# Fitting a nanobody to UPF0235 protein H7039_15400

The surface this nanobody covers on UPF0235 protein H7039_15400, from a Bryobacteraceae bacterium, spans two helices, a strand with acidic residues at its start, and adjoining loops. All structures and changes in binding here come from computation, not experiment.

Target: MVELLARLRLEGSLTLTLKVVPKSSCDEVIGFLDNGSLKVKVTAAPDKGKANAAVCALLASAFGVAQSKVELLRGLSSSTKQVRISA

Starting nanobody: QVQLQESGGGLEQPGGSLRLSCATSGVTGSIYNIGWYRQAPGKQRELVATFVLGDYITYADFVEGRFTISRDNAKNTVYLQMNGLRPEDTAVYYCHAILENPRTGSLRAYWGQGTQVTVSS

Numbering is sequential along each chain, not by an antibody scheme. Each step mutates the working design, the best so far, and is compared with it.

## Step 1

What does Y32D/A109G do to the starting nanobody?

Prediction: Affinity is expected to fall sharply. Originally, Tyr32 in CDR1 lies against the target's Met1 and Ala62 and hydrogen-bonds to the Ala62 backbone, while Ala109 in CDR3 touches target Asp27 and pairs backbones with it. The variant has no reliable placement. Aspartate may suit the nonpolar patch poorly, and glycine may loosen CDR3.

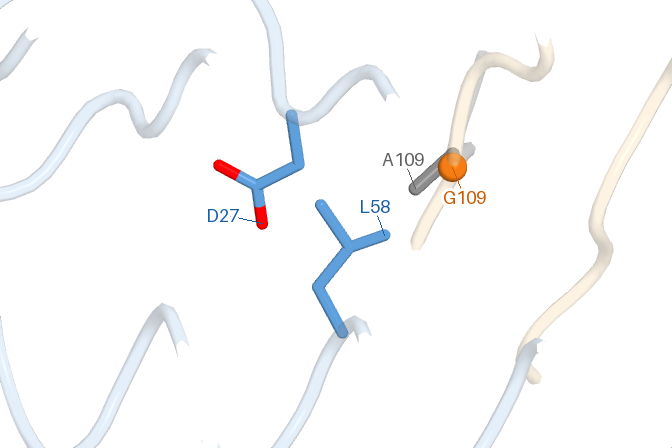
A109G near target Asp27 and Leu58, with the old side chain gray, the new orange and target residues blue. The close-ups each come from a single predicted structure, whose polar contacts are dashed; the text counts only contacts that most of the models share.

## Step 2

How does V52I/T58S/R108H compare?

Prediction: It comes out behind, and its binding position is uncertain. In the working design's CDR2, Val52 only grazes the target and Thr58 hydrogen-bonds to the backbone of target Gly64. Arg108 in CDR3 rests on target Cys26 and forms a salt bridge with Glu28, which a shorter, mostly neutral histidine would probably lose.

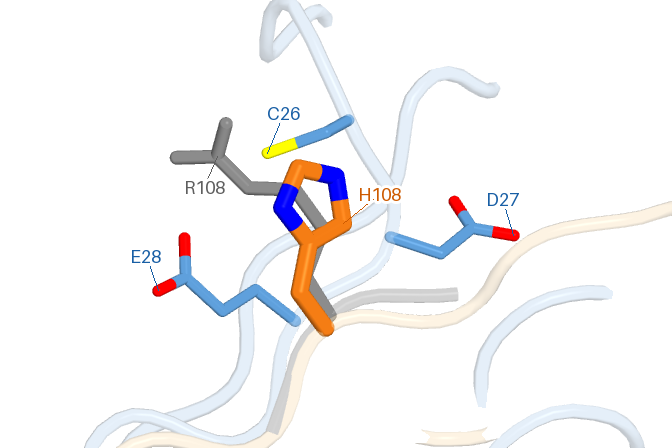
R108H beside target Cys26, Asp27 and Glu28.

## Step 3

What happens with Y56A/R108H?

Prediction: Computed affinity decreases greatly, and no dependable complex emerges. Alanine removes the CDR2 ring that lies against target Arg9, while histidine again threatens the bridge to target Glu28. Either could contribute.

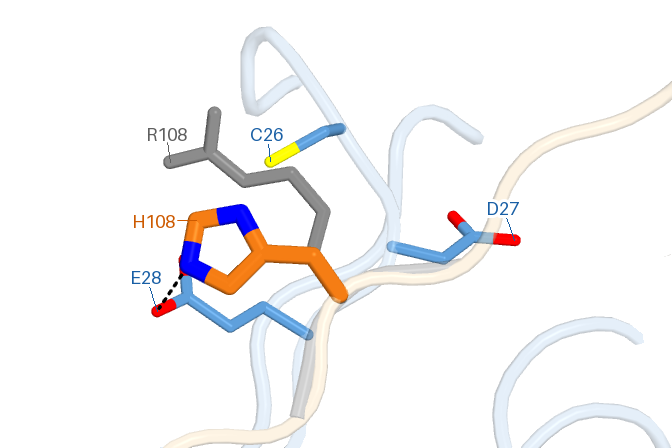
R108H with target Cys26, Asp27 and Glu28.

## Step 4

How does the nanobody respond to Y32F/E100Q?

Prediction: The pair is expected to enhance affinity and becomes the working design. Phe32 stays against target Met1 but lacks the hydroxyl and the hydrogen bond to Ala62. Binder Val52 and His96 gain packing with target Leu5 and Ser61, respectively, while binder Ala109 loses its packing with Asp27. CDR3 position 100 makes no lasting contact either way. A less polar ring may suit this patch, or removing a negative charge may help.

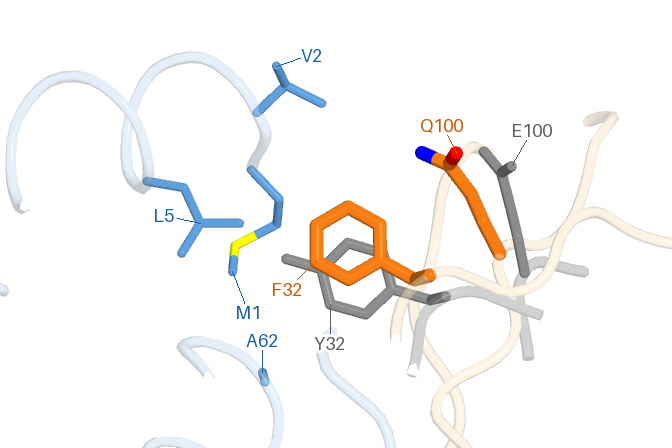
Y32F/E100Q with target Met1, Val2, Leu5 and Ala62.

## Step 5

What follows from H96Q/I98V/L107V in CDR3?

Prediction: Predicted affinity decreases. Gln96 hydrogen-bonds to target Ser61, where histidine packed, and Val98 touches Ser61 and Ala62. Val107 keeps leucine's contact with target Met1 and its backbone bond to Val29. Despite gains elsewhere, binder Tyr37 leaves target Ser61, and binder Ala109 loses its backbone bond to Asp27. These mixed changes offer no clear explanation.

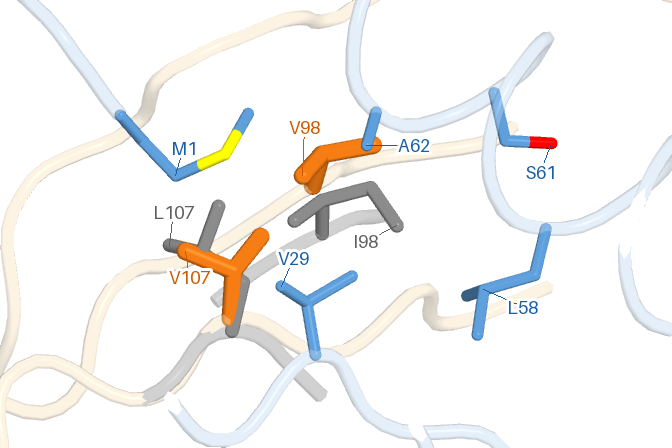
L107V/I98V among target Met1, Val29, Leu58, Ser61 and Ala62.

## Step 6

What is the effect of F32I/L107E?

Prediction: The variant comes out far behind, with no trustworthy binding mode. Phe32 and Leu107 both contact target Met1 in the working design. Losing the ring and placing a carboxylate beside methionine plausibly spoils that hydrophobic cluster.

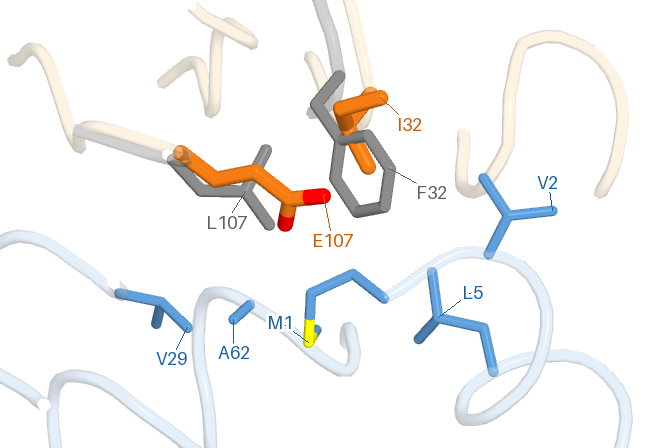
L107E/F32I around target Met1, Leu5, Val29 and Ala62.

## Step 7

How does N33L/L53M/L107A fare?

Prediction: It is expected to reduce affinity greatly and cannot be placed reliably. Asn33 in CDR1 hydrogen-bonds to the target backbone at Ser61 and Ala62, which a leucine side chain cannot do. Methionine reshapes the CDR2 contact with target Val2 and Leu5, and Ala107 offers little to cover target Met1.

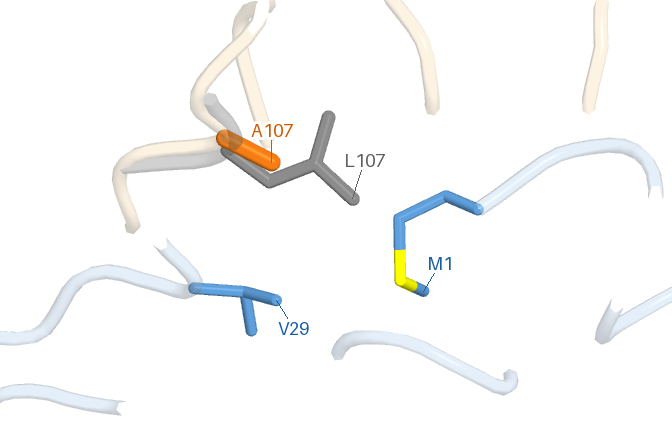
L107A beside target Met1 and Val29.

## Step 8

What does S30R/P102L/A109E change?

Prediction: This set comes out ahead in the prediction and is carried forward. Glu109 trades alanine's backbone bond to target Asp27 for packing on Leu58 and a hydrogen bond to Ser61. That reach may outweigh having its negative charge near Asp27. Binder Leu107 gains packing on target Val29, while binder Tyr37 loses Ser61. Binder positions 30 (CDR1) and 102 (CDR3) make no lasting contact before or after, though they could act indirectly.

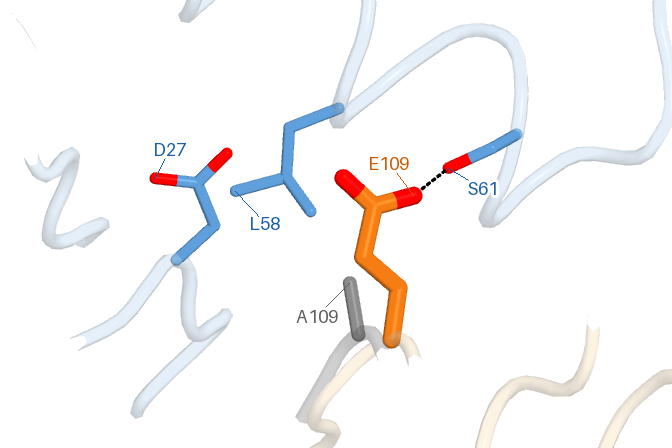
A109E with target Asp27, Leu58 and Ser61.

## Step 9

Where does F32M/H96Q/I98E leave the design?

Prediction: Modelled affinity drops steeply, and the complex is poorly defined. In the working design, Phe32 covers target Met1 and Leu5, His96 only brushes Ser61, and Ile98 sits against Ser61 and Ala62. A charge at that uncharged helix surface may be costly, as may losing the ring.

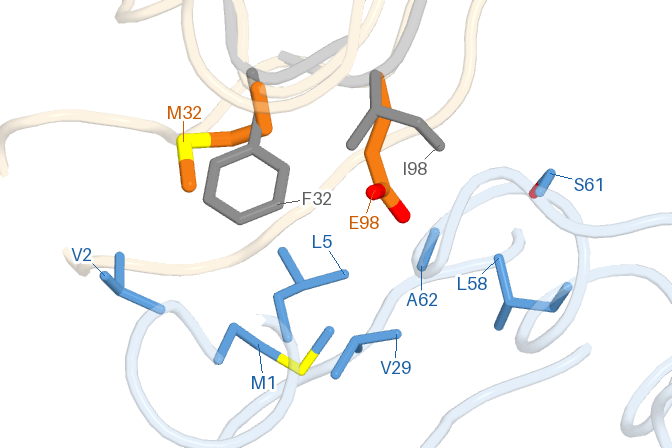
F32M/I98E, overlaid on the earlier design's pose, near target Met1, Leu5, Ser61 and Ala62.

## Step 10

How does R108Y/E109V perform?

Prediction: A large loss of affinity is expected, with no convincing placement. Tyrosine cannot reproduce arginine's salt bridge to target Glu28. Valine removes the like charge near target Asp27, but its side chain cannot hydrogen-bond to Ser61. The lost polar contacts probably outweigh any relief.

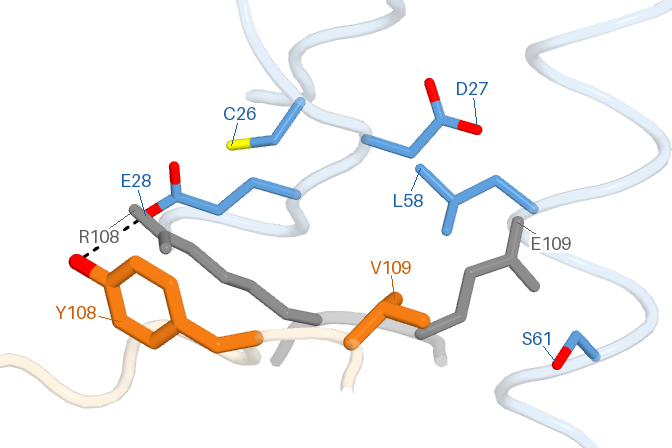
R108Y/E109V with target Cys26, Asp27, Glu28, Leu58 and Ser61.

## Step 11

What results from F32G/S106A/R108S?

Prediction: It falls far behind in the prediction. Gly32 gives up the contacts with target Met1 and Leu5. In CDR3, Ala106 still touches target Ile30 but loses serine's hydrogen bond to Glu28. Ser108 hydrogen-bonds to Glu28, without arginine's charge or its contact with Cys26. Both the hydrophobic and acidic patches thus appear less well served.

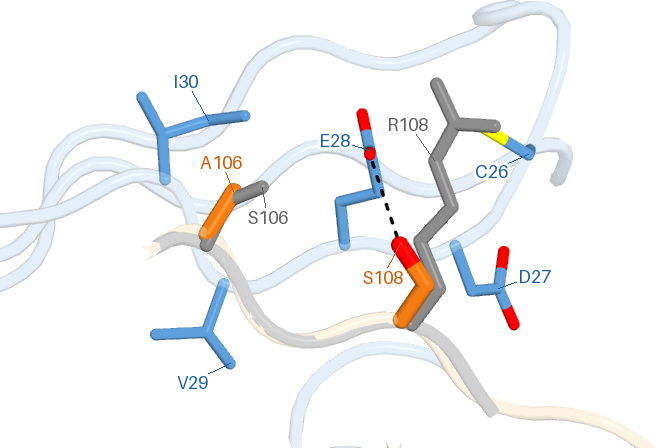
S106A/R108S along target Cys26 through Ile30.

## Step 12

What does N33Y/S106I/R108N do?

Prediction: Predicted affinity decreases sharply, and the nanobody's position is unresolved. Tyrosine may be too bulky for Asn33's place by the backbone of target Ser61 and Ala62. Ile106 lacks the hydroxyl and Asn108 the charge that engaged target Glu28.

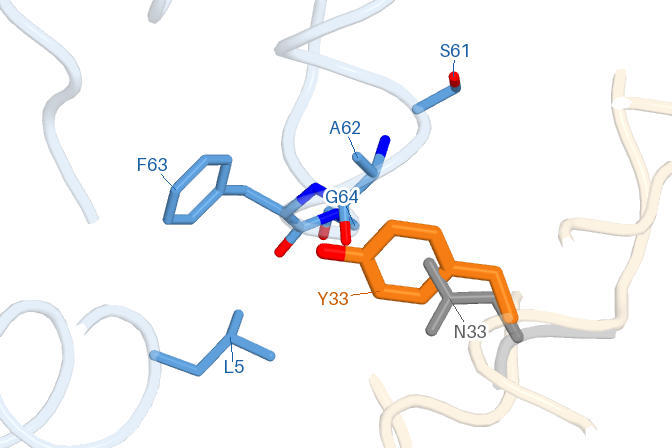
N33Y, superimposed on the earlier design's pose, near target Leu5, Ser61, Ala62 and Gly64.

## Step 13

How does F32Y/H96R compare?

Prediction: The pair is expected to reduce affinity markedly and yields no reliable complex. Tyr32 returns a hydroxyl to the ring facing target Met1 and Leu5. The starting design accommodated that tyrosine, so suspicion falls on the long, charged Arg96, replacing a histidine that just skims target Ser61. Neither mutation is tested alone.

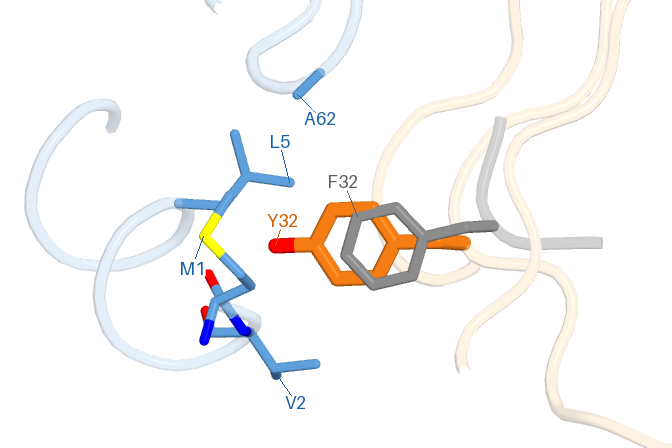
F32Y beside target Met1, Val2, Leu5 and Ala62.

## Step 14

What happens with Y56S/S106L/L107R?

Prediction: It comes out far behind, without a credible binding position. Ser56 removes the ring against target Arg9, and Leu106 cannot replace serine's bond to Glu28. Arg107 brings charge to where leucine meets target Met1 and Val29, probably a poor match.

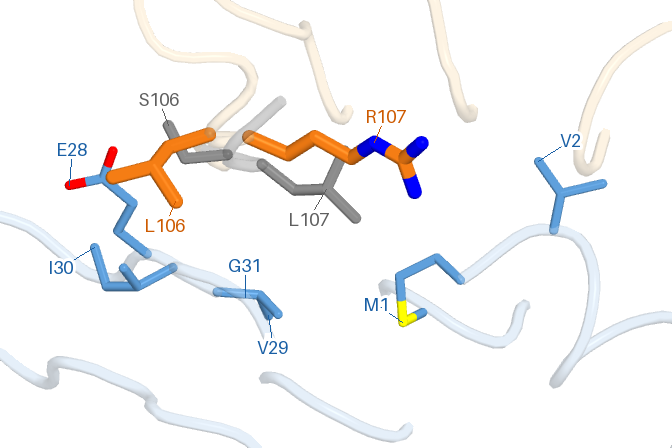
L107R/S106L, laid over the earlier design's pose, near target Met1, Glu28, Val29 and Ile30.

## Step 15

What is the outcome of N33E/L53I/S106G?

Prediction: Computed affinity falls substantially, and the docking is uncertain. Unlike asparagine, charged Glu33 cannot donate side-chain hydrogen bonds to the target backbone at Ser61 and Ala62. Ile53 alters the shape facing target Val2 and Leu5, and Gly106 has no side chain for Glu28 or Ile30.

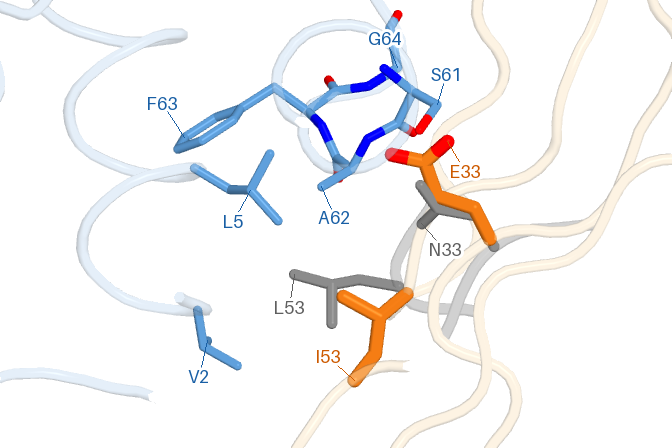
N33E/L53I, placed on the earlier design's pose, near target Val2, Leu5, Ser61 and Ala62.

## Step 16

How does V52I/L53F/L107F fare?

Prediction: Predicted affinity decreases greatly. Ile52 keeps target Leu5 and adds Gly64, but Phe53 holds only Val2, losing Leu5. Phe107 retains target Met1 and the backbone bond to Val29, without leucine's packing there. Binder Glu109 gains a backbone bond to target Asp27, while binder Leu47, Thr58 and Ile98 lose contacts with Val65, Gly64 and Ser61, respectively. The bulkier groups may push the nanobody out of position.

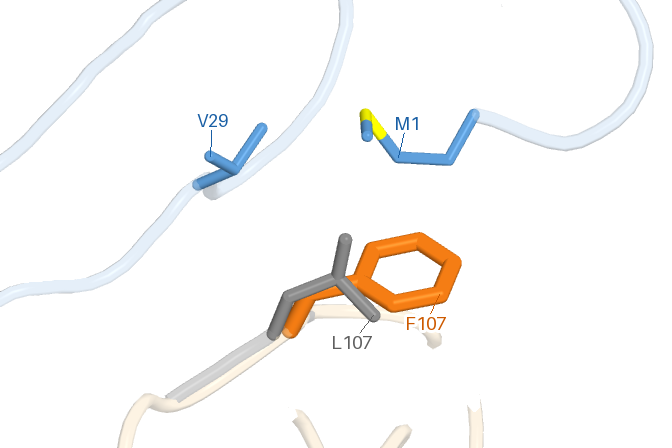
L107F beside target Met1 and Val29.

## What this target wants

The best design comes from step 8 and carries S30R/Y32F/E100Q/P102L/A109E. It comes out far ahead of the start in the prediction, with moderate confidence in its interface.

Final nanobody: QVQLQESGGGLEQPGGSLRLSCATSGVTGRIFNIGWYRQAPGKQRELVATFVLGDYITYADFVEGRFTISRDNAKNTVYLQMNGLRPEDTAVYYCHAILQNLRTGSLREYWGQGTQVTVSS

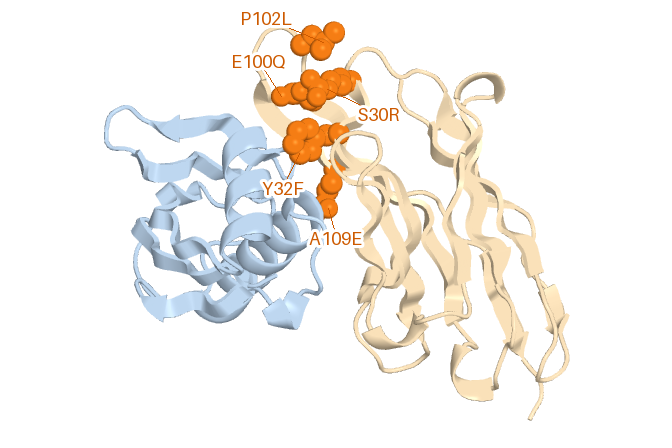
The final complex, with the target pale blue, the binder pale orange and side chains differing from the start as orange spheres.

Because mutations always came in groups, individual preferences are inferences. The predictions favor hydrophobic cover for the target's Met1, Val2, Leu5 and Val29: an aromatic Phe32, with aliphatic Val52, Leu53 and Leu107. Binder Ile98 and framework Leu47 add nonpolar contacts at target Ser61, Ala62 and Val65, and binder Tyr56 offers a ring to Arg9.

They also favor compact hydrogen-bonding side chains, Asn33 and Thr58, facing the target backbone at Ser61, Ala62 and Gly64. Target Glu28 is best met by the binder's small, polar Ser106 and positive Arg108, while binder Glu109 reaches Leu58 and Ser61. The predictions argue against charges at binder positions 32, 98 and 107, extra bulk at 53 and 107, and giving up the bonds made by Asn33, Ser106 and Arg108.